The target was a bacterial cyclic nucleotide-binding domain-containing protein.

Target sequence: MTERPAHLAHLEHLGDATKFSPQIHALIPKCDLLENFSPAEVRLLAHFMDVYQAPAGTEIIREGEGGDFMLMLIEGKVEVLKRDRWNTPQMIAVVEAGKTLGEMSMIDGEPRFATCLAAEPTVLAVLDRENLARIIVEQPMLGAKILMELVLMLSQRLRSTSARLLQLMDDQSHRATNLL

Starting minibinder sequence: MDERIEEAIAFFEEFVRYALKKLEESDEDDKEKIAEIVLDLLSMFSRFVKRYIRNDGGDDEAIDLI

Modelled complex:
Amino acid sequence: MTERPAHLAHLEHLGDATKFSPQIHALIPKCDLLENFSPAEVRLLAHFMDVYQAPAGTEIIREGEGGDFMLMLIEGKVEVLKRDRWNTPQMIAVVEAGKTLGEMSMIDGEPRFATCLAAEPTVLAVLDRENLARIIVEQPMLGAKILMELVLMLSQRLRSTSARLLQLMDDQSHRATNLL
Amino acid sequence: MDERIEEAIAFFEEFVRYALKKLEESDEDDKEKIAEIVLDLLSMFSRFVKRYIRNDGGDDEAIDLI
Repeated sequence: MTERPAHLAHLEHLGDATKFSPQIHALIPKCDLLENFSPAEVRLLAHFMDVYQAPAGTEIIREGEGGDFMLMLIEGKVEVLKRDRWNTPQMIAVVEAGKTLGEMSMIDGEPRFATCLAAEPTVLAVLDRENLARIIVEQPMLGAKILMELVLMLSQRLRSTSARLLQLMDDQSHRATNLL
Repeated sequence: MDERIEEAIAFFEEFVRYALKKLEESDEDDKEKIAEIVLDLLSMFSRFVKRYIRNDGGDDEAIDLI
């Protein structure tokens, strides 16, 4: 049993994720990070995750807070809120069951970029950095798979940003040329 | 710029594969230390990616940064 993270102390802890393995497995087609995981790999992973329940209106992740965990939504919906330049919260996304959040903060421990608020009663599986390290040591085949998926995720995010920037620069150049 | 980004990605991916191979070959006493090293290196890559997104990206990547 992993220790309960301080950032999740306000949520009801439902135990590790082993009881939720069938639900997690059913959600894998919606989950990019776990897309290629077998039922056996999900069962192994479930031993290293903890499940929490959040009532509607609960803050699961708060913008600016430190955090070293990621979450997967098993049930419910989460609104993603980011404060604008006037410090007013703006909803920028709604995230549904099967999706994961906070992978990069789990890896690097940097402050959370946005707030995650439960839009309805939400059940979530949590993997923290400590338990990722345990997977790497105790289940090296599973650990290698998770690490490679995380590396590929980081690589894809970098590629996507680079491609978008090149498109924006190209659009600005064409707009300036057309005005002449 | 895409070329330099692809070179950095290839280097980091190859490094992580190498480190995982060394982890598999290590005895149990060394596995914890190697795992910490791998995670620390992954953390450095994540911070680089976040800074790149924040400096050169827009609000569209906000979910990625949570």

All structures and binding effects described here were computed, and none was measured.

## Candidate 1: positions 42 and 66

Substituting L to P at position 42 and I to F at position 66 was predicted to destabilize the complex severely. Binder L42, in helix 2, had rested against target I107 and L150, while the terminal I66 lay among target residues including V80 and A114. The candidate could not be placed reliably on the target. Proline interrupts helical hydrogen bonding, making it a plausible cause, although the two substitutions were not separated.

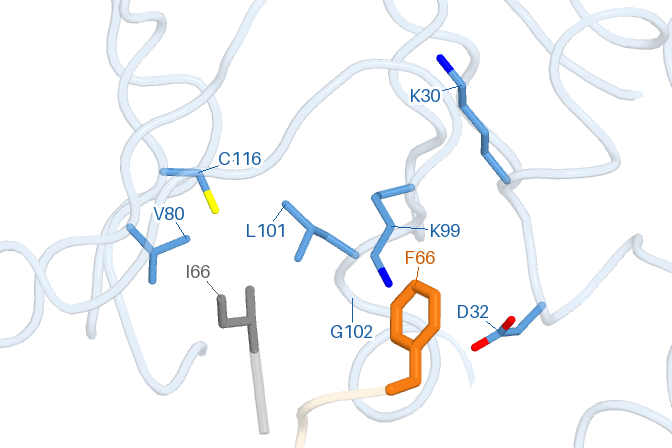
I to F at position 66, overlaid on the parent's pose near target V80, L101 and C116, with the old side chain gray, the new one orange and target residues blue. Here and below, any dashes link polar atoms that lie close in one sampled model; the discussion ignores those that don't recur across predictions.

## Candidate 2: positions 31 and 58

With K to V at position 31 and G to Y at position 58, the candidate ranked far worse. Binder K31 had reached target V137, whereas the shorter valine only grazed I136. Y58 merely brushed target T161, and neighboring contacts with target I136 and V137 were lost. Valine suits helices poorly and the loop may have needed glycine's flexibility, so either substitution could have contributed.

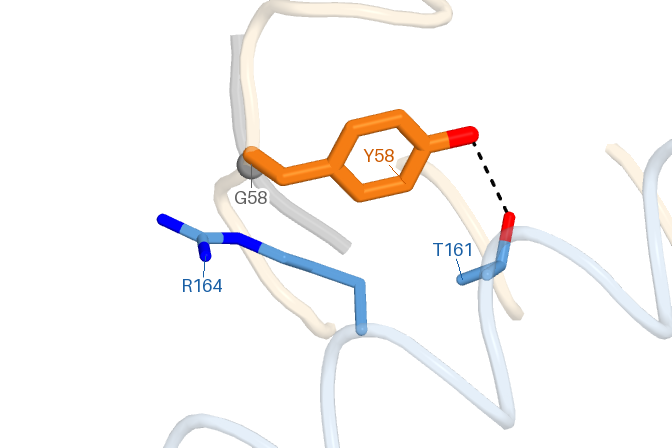
G to Y at position 58, with target T161 and R164.

## Candidate 3: position 45

The modelled interface deteriorated with F to L at position 45. Both side chains, projecting from helix 2, met target L154, but binder L20 lost its contact with target M148, and I53 with target T161. Although other contacts formed, leucine probably filled this hydrophobic site less completely than the aromatic ring.

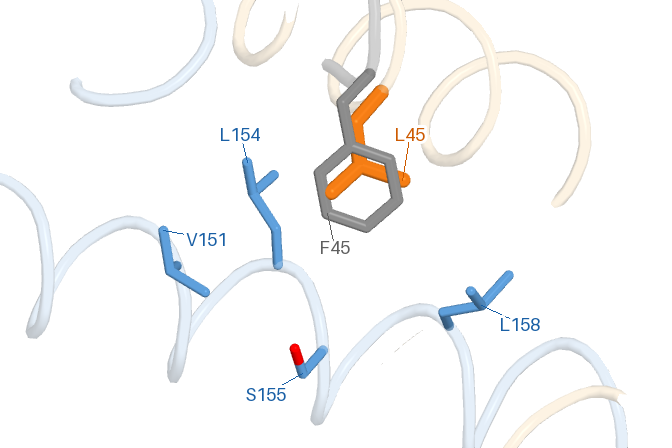
F to L at position 45, with target V151, L154, S155 and L158.

## Candidate 4: positions 9, 23 and 53

A candidate combining I to M at position 9, L to I at position 23 and I to D at position 53 was expected to be a much weaker binder. Binder I9 had lain against target S155, L158 and R159, L23 against I136, and I53 against T161. No dependable binding arrangement emerged. Aspartate placed a charge where a nonpolar group had sat, a likely penalty, but its share was not isolated.

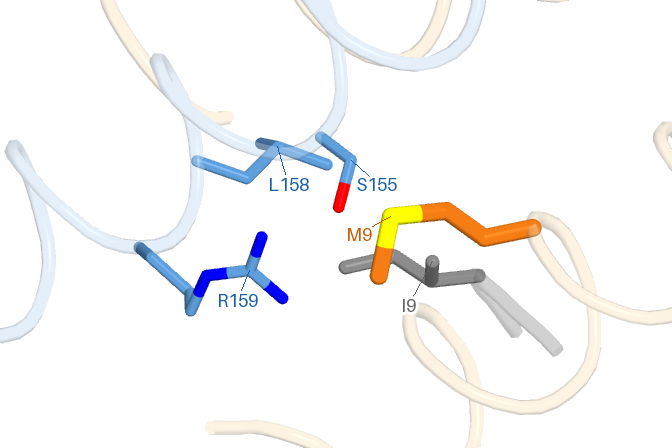
I to M at position 9, with target S155, L158 and R159.

## Candidate 5: positions 43 and 61

S to G at position 43 and E to M at position 61 were together predicted to stabilize the complex. Glycine loosened the contact that binder S43 had made with target I107 and D108. In helix 3, methionine gave up glutamate's salt bridge to target R164 but lay along that residue and reached S160. Binder L42 and F45 also gained contact with target V151, so added nonpolar packing may have outweighed the lost charge pair. This candidate became the parent sequence.

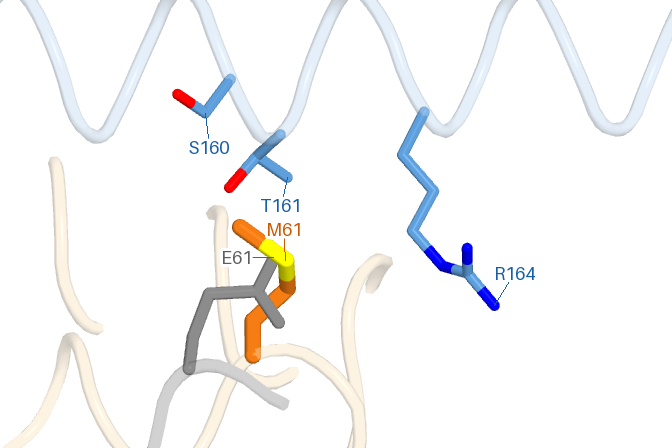
E to M at position 61, with target S160, T161 and R164.

## Candidate 6: positions 40 and 64

The next candidate carried D to N at position 40 and D to L at position 64, and it ranked better. Binder N40 replaced a salt bridge to target R129 with a hydrogen bond. L64 preserved both the backbone hydrogen bond and the packing with target R157, while binder L65 gained contact with target M104, and I66 with F113. Leucine may have suited the nonpolar stem of R157, though its effect was not separated from asparagine's. Both substitutions were carried forward.

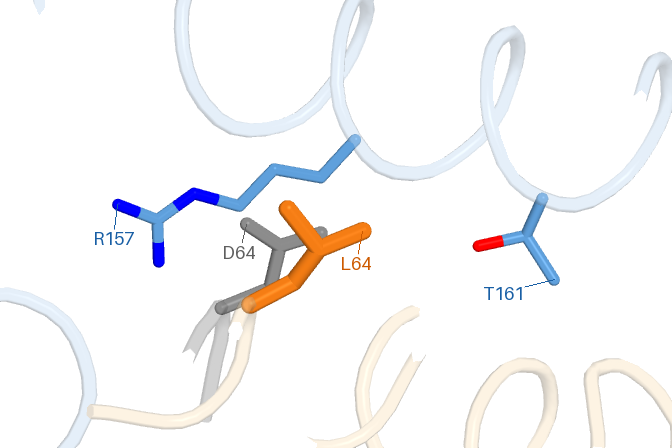
D to L at position 64, with target R157 and T161.

## Candidate 7: positions 13, 20 and 39

Introducing E to N at position 13, L to F at position 20 and L to R at position 39 made the modelled interface deteriorate sharply. Binder N13 kept the hydrogen bond to target S155 but lost V151, while F20 added target L147 to its contacts. Binder L39 had nestled among target R129, L132, A133 and I136. Arginine there lost L132 and brought a positive charge close to R129, whose hydrogen bond with binder N40 disappeared. Repulsion was a plausible, unconfirmed contributor.

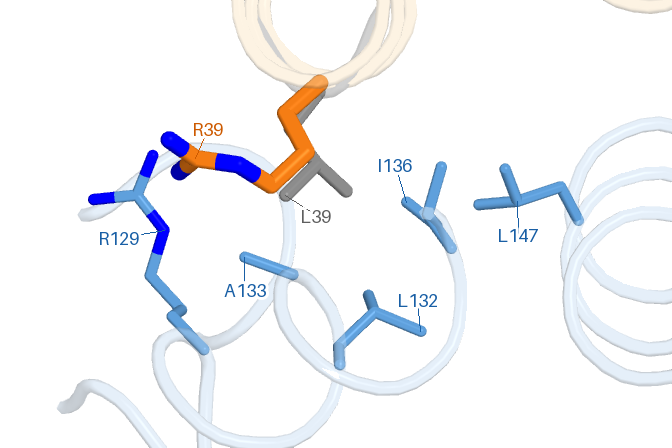
L to R at position 39, with target R129, L132, A133, I136 and L147.

## Candidate 8: position 17

R to K at position 17 left the ranking essentially unchanged. Both binder residues leaned from helix 1 against target M148, suggesting that the hydrocarbon stem they share mattered more than the particular charged tip. The parent sequence retained arginine.

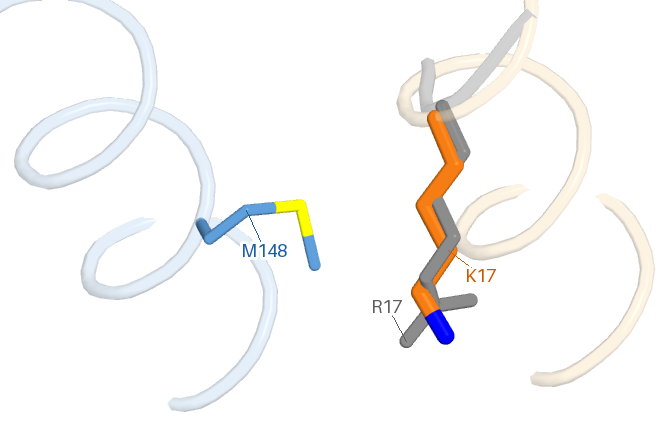
R to K at position 17, with target M148.

## Candidate 9: position 14

With E to G at position 14, the candidate was expected to be a stronger binder. Neither residue at this helix 1 position touched the target consistently, and the contacts did not explain the gain. The substitution entered the parent sequence.

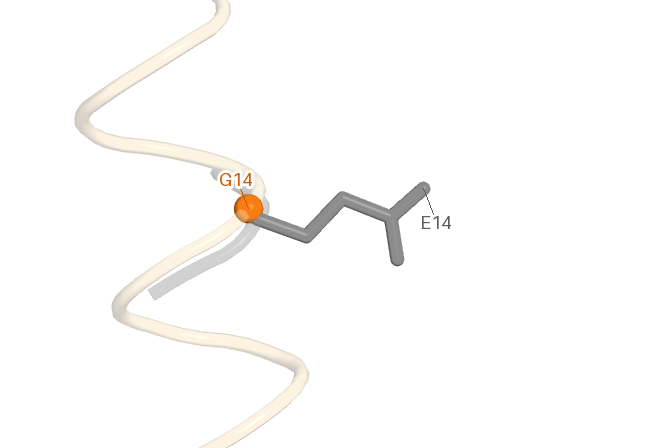
E to G at position 14, with no target residue near enough to show.

## Candidate 10: positions 40 and 65

Combining N to E at position 40 with L to W at position 65 was predicted to destabilize the complex greatly. Binder E40 lost the hydrogen bond to target R129 and formed no salt bridge in its place. L65 had sat against target M104 and F113, whereas W65 met M104 and L154 and hydrogen-bonded to S105, D108 and F113. Binder I66 changed partners and lost its backbone hydrogen bond to target G102. The bulky ring may have displaced the binder's tail, and the new bonds did not rescue the pair.

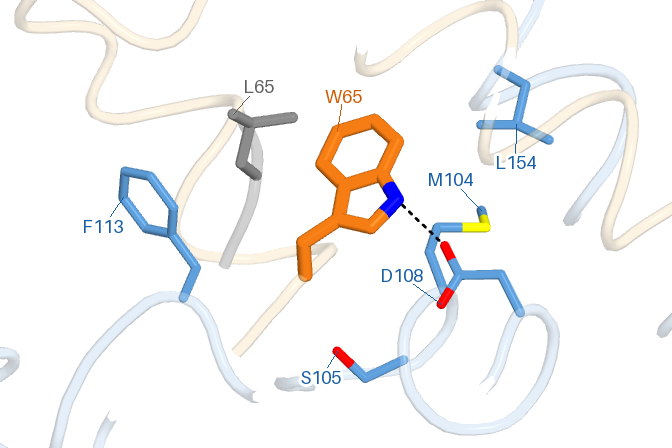
L to W at position 65, with the old binder overlaid on the new pose near target M104, S105, D108, F113 and L154.

## Candidate 11: positions 48, 61 and 62

F to Y at position 48, M to L at position 61 and A to E at position 62 produced a candidate that ranked about level with the parent sequence. Binder Y48 still met target L158, and E62 still met F113. L61 held on to target T161 and R164 but no longer reached S160. Largely preserved packing probably explained the tolerance. None of the substitutions was kept.

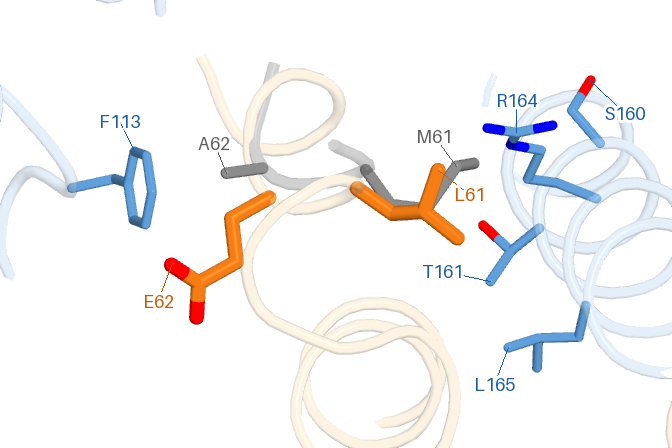
M to L at position 61 and A to E at position 62, with target F113, S160, T161, R164 and L165.

## Candidate 12: positions 39 and 45

The candidate with L to E at position 39 and F to Y at position 45 was expected to be a weaker binder. Binder Y45 extended its contacts beyond target L154 to V151 and L158 and hydrogen-bonded to S155. E39, however, only skimmed the surface around target A133 and I136 that leucine had covered, and binder N40 lost its bond to target R129. Both charges tried at position 39 had now accompanied losses, suggesting a need for a nonpolar residue, though neither was tested alone.

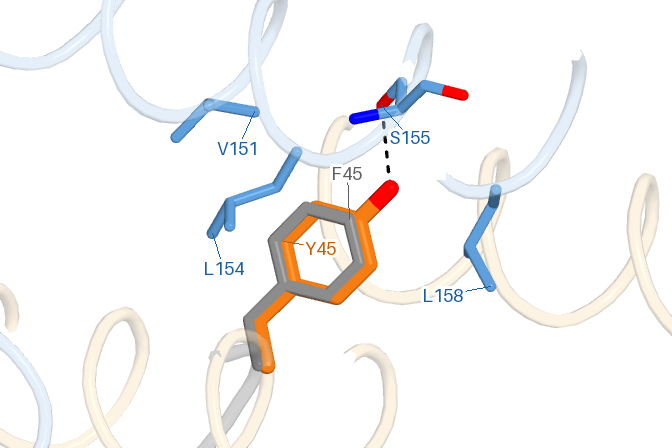
F to Y at position 45, with target V151, L154, S155 and L158.

## Candidate 13: positions 17 and 45

Pairing R to Y at position 17 with F to L at position 45 gave a candidate that ranked much worse. Binder Y17 failed to maintain arginine's contact with target M148. L45 still met target L154, but binder L23 lost target I136. Leucine alone had been unfavorable in an earlier parent sequence, and the rigid tyrosine probably added to that cost.

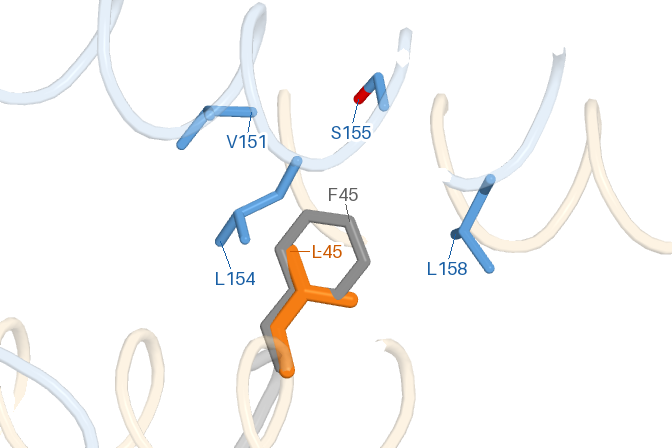
F to L at position 45, beside target V151, L154, S155 and L158.

## Candidate 14: positions 2, 20 and 41

The modelled interface improved with D to S at position 2, L to I at position 20 and L to V at position 41. Binder S2 lost a marginal contact with target S162, I20 kept leucine's contacts with target A144, L147 and M148, and position 41 remained off the interface. Binder V16 gained target L147 and F45 gained S155, while L42 lost I107. The helices may have settled slightly differently, but no single substitution could be credited. All three passed into the parent sequence.

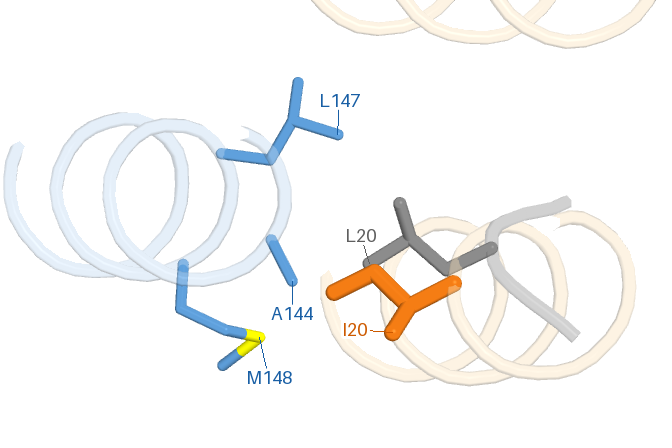
L to I at position 20, with target A144, L147 and M148.

## Candidate 15: position 45

F to L at position 45, made alone in the new parent sequence, was predicted to destabilize the complex. Binder F45 now spanned target V151, L154, S155 and L158, whereas leucine reached only L154, and binder V49 lost its own contact with that residue. A new salt bridge from binder E36 to target R129 did not compensate. The ring's breadth appeared to matter.

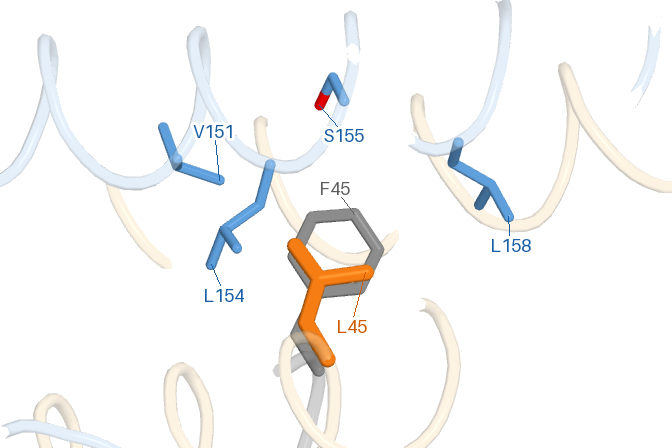
F to L at position 45, shown against target V151, L154, S155 and L158.

## Candidate 16: position 5

I to A at position 5 made no appreciable difference to the modelled interface. Alanine still touched target L158, so a large side chain seemed unnecessary near the start of helix 1. The parent sequence kept isoleucine.

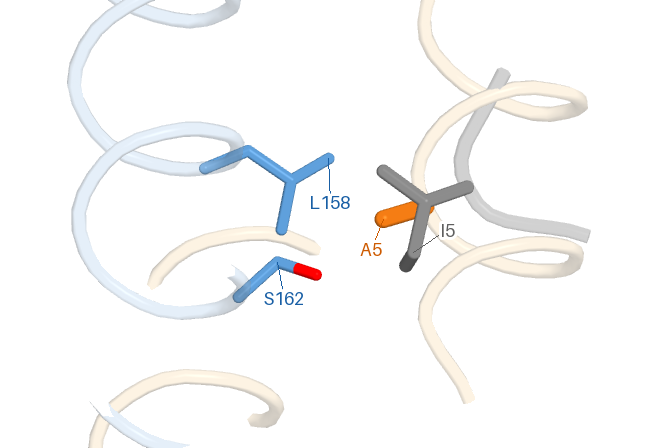
I to A at position 5, with target L158 and S162.

## Candidate 17: positions 50 and 65

With K to M at position 50 and L to S at position 65, predicted binding stayed about the same. Binder M50 gave up the salt bridge to target D108 but kept M104 and gained F113. S65 largely withdrew from target M104 and F113, while binder I53 moved into contact with both. Helix 2 may thus have covered the patch that leucine vacated. Neither substitution was adopted.

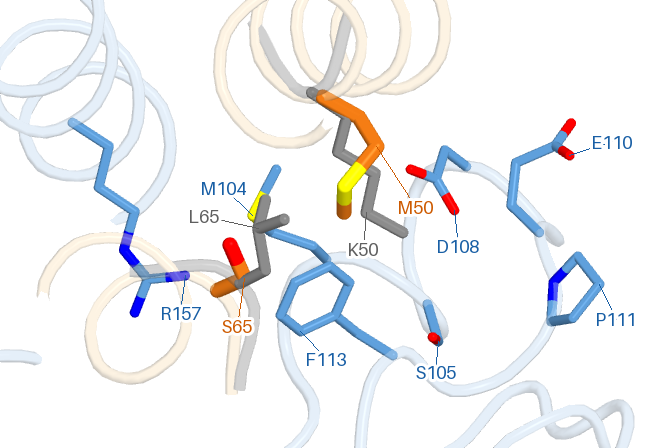
K to M at position 50 and L to S at position 65, with target M104, D108, F113 and R157 among the surrounding residues.

## What the predictions favored

Candidate 14 was the best design overall and ranked far better than the starting sequence. It carried S2, G14, I20, N40, V41, G43, M61 and L64.

Final sequence: MSERIEEAIAFFEGFVRYAIKKLEESDEDDKEKIAEIVLNVLGMFSRFVKRYIRNDGGDDMAILLI

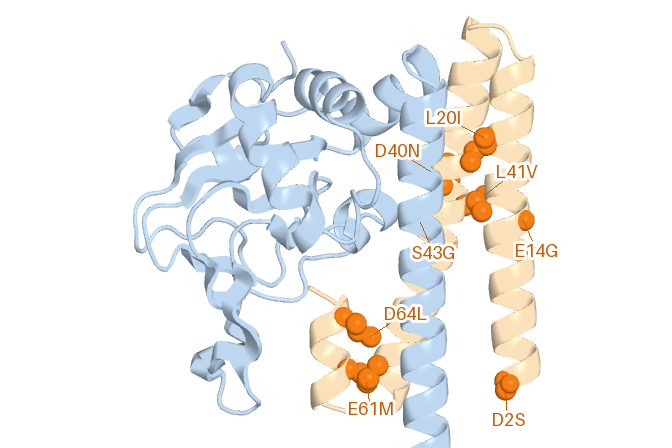
The final complex, with the target pale blue, the binder pale orange and side chains that differ from the start shown as orange spheres.

The predictions favored broad nonpolar coverage of the target helix running from A144 to L165, supplied by binder I9, V16, I20, L42, F45, V49 and Y52. The clearest preference was for phenylalanine over leucine at position 45. Binder L39 covered target L132, A133 and I136, and a long, flexible arginine or lysine at position 17 suited target M148. Position 5 tolerated alanine.

Polar contacts bordered this core, linking binder E13 to target S155, N40 to R129, S46 to D108 and R47 to E110. Salt bridges were not always needed: favored candidates placed neutral residues at positions 40, 61 and 64, beside target arginines. At the tail, binder L65 lay against target M104 and F113, and I66 against V80, L101 and F113.

The substitutions to avoid, on evidence from combined changes only, were proline within helix 2, charge at positions 39 or 53, valine at 31, tyrosine at 17 or 58, and glutamate at 40 together with tryptophan at 65. Across the series, the predictions favored preserving well-fitted hydrophobic contacts over simply adding hydrogen bonds.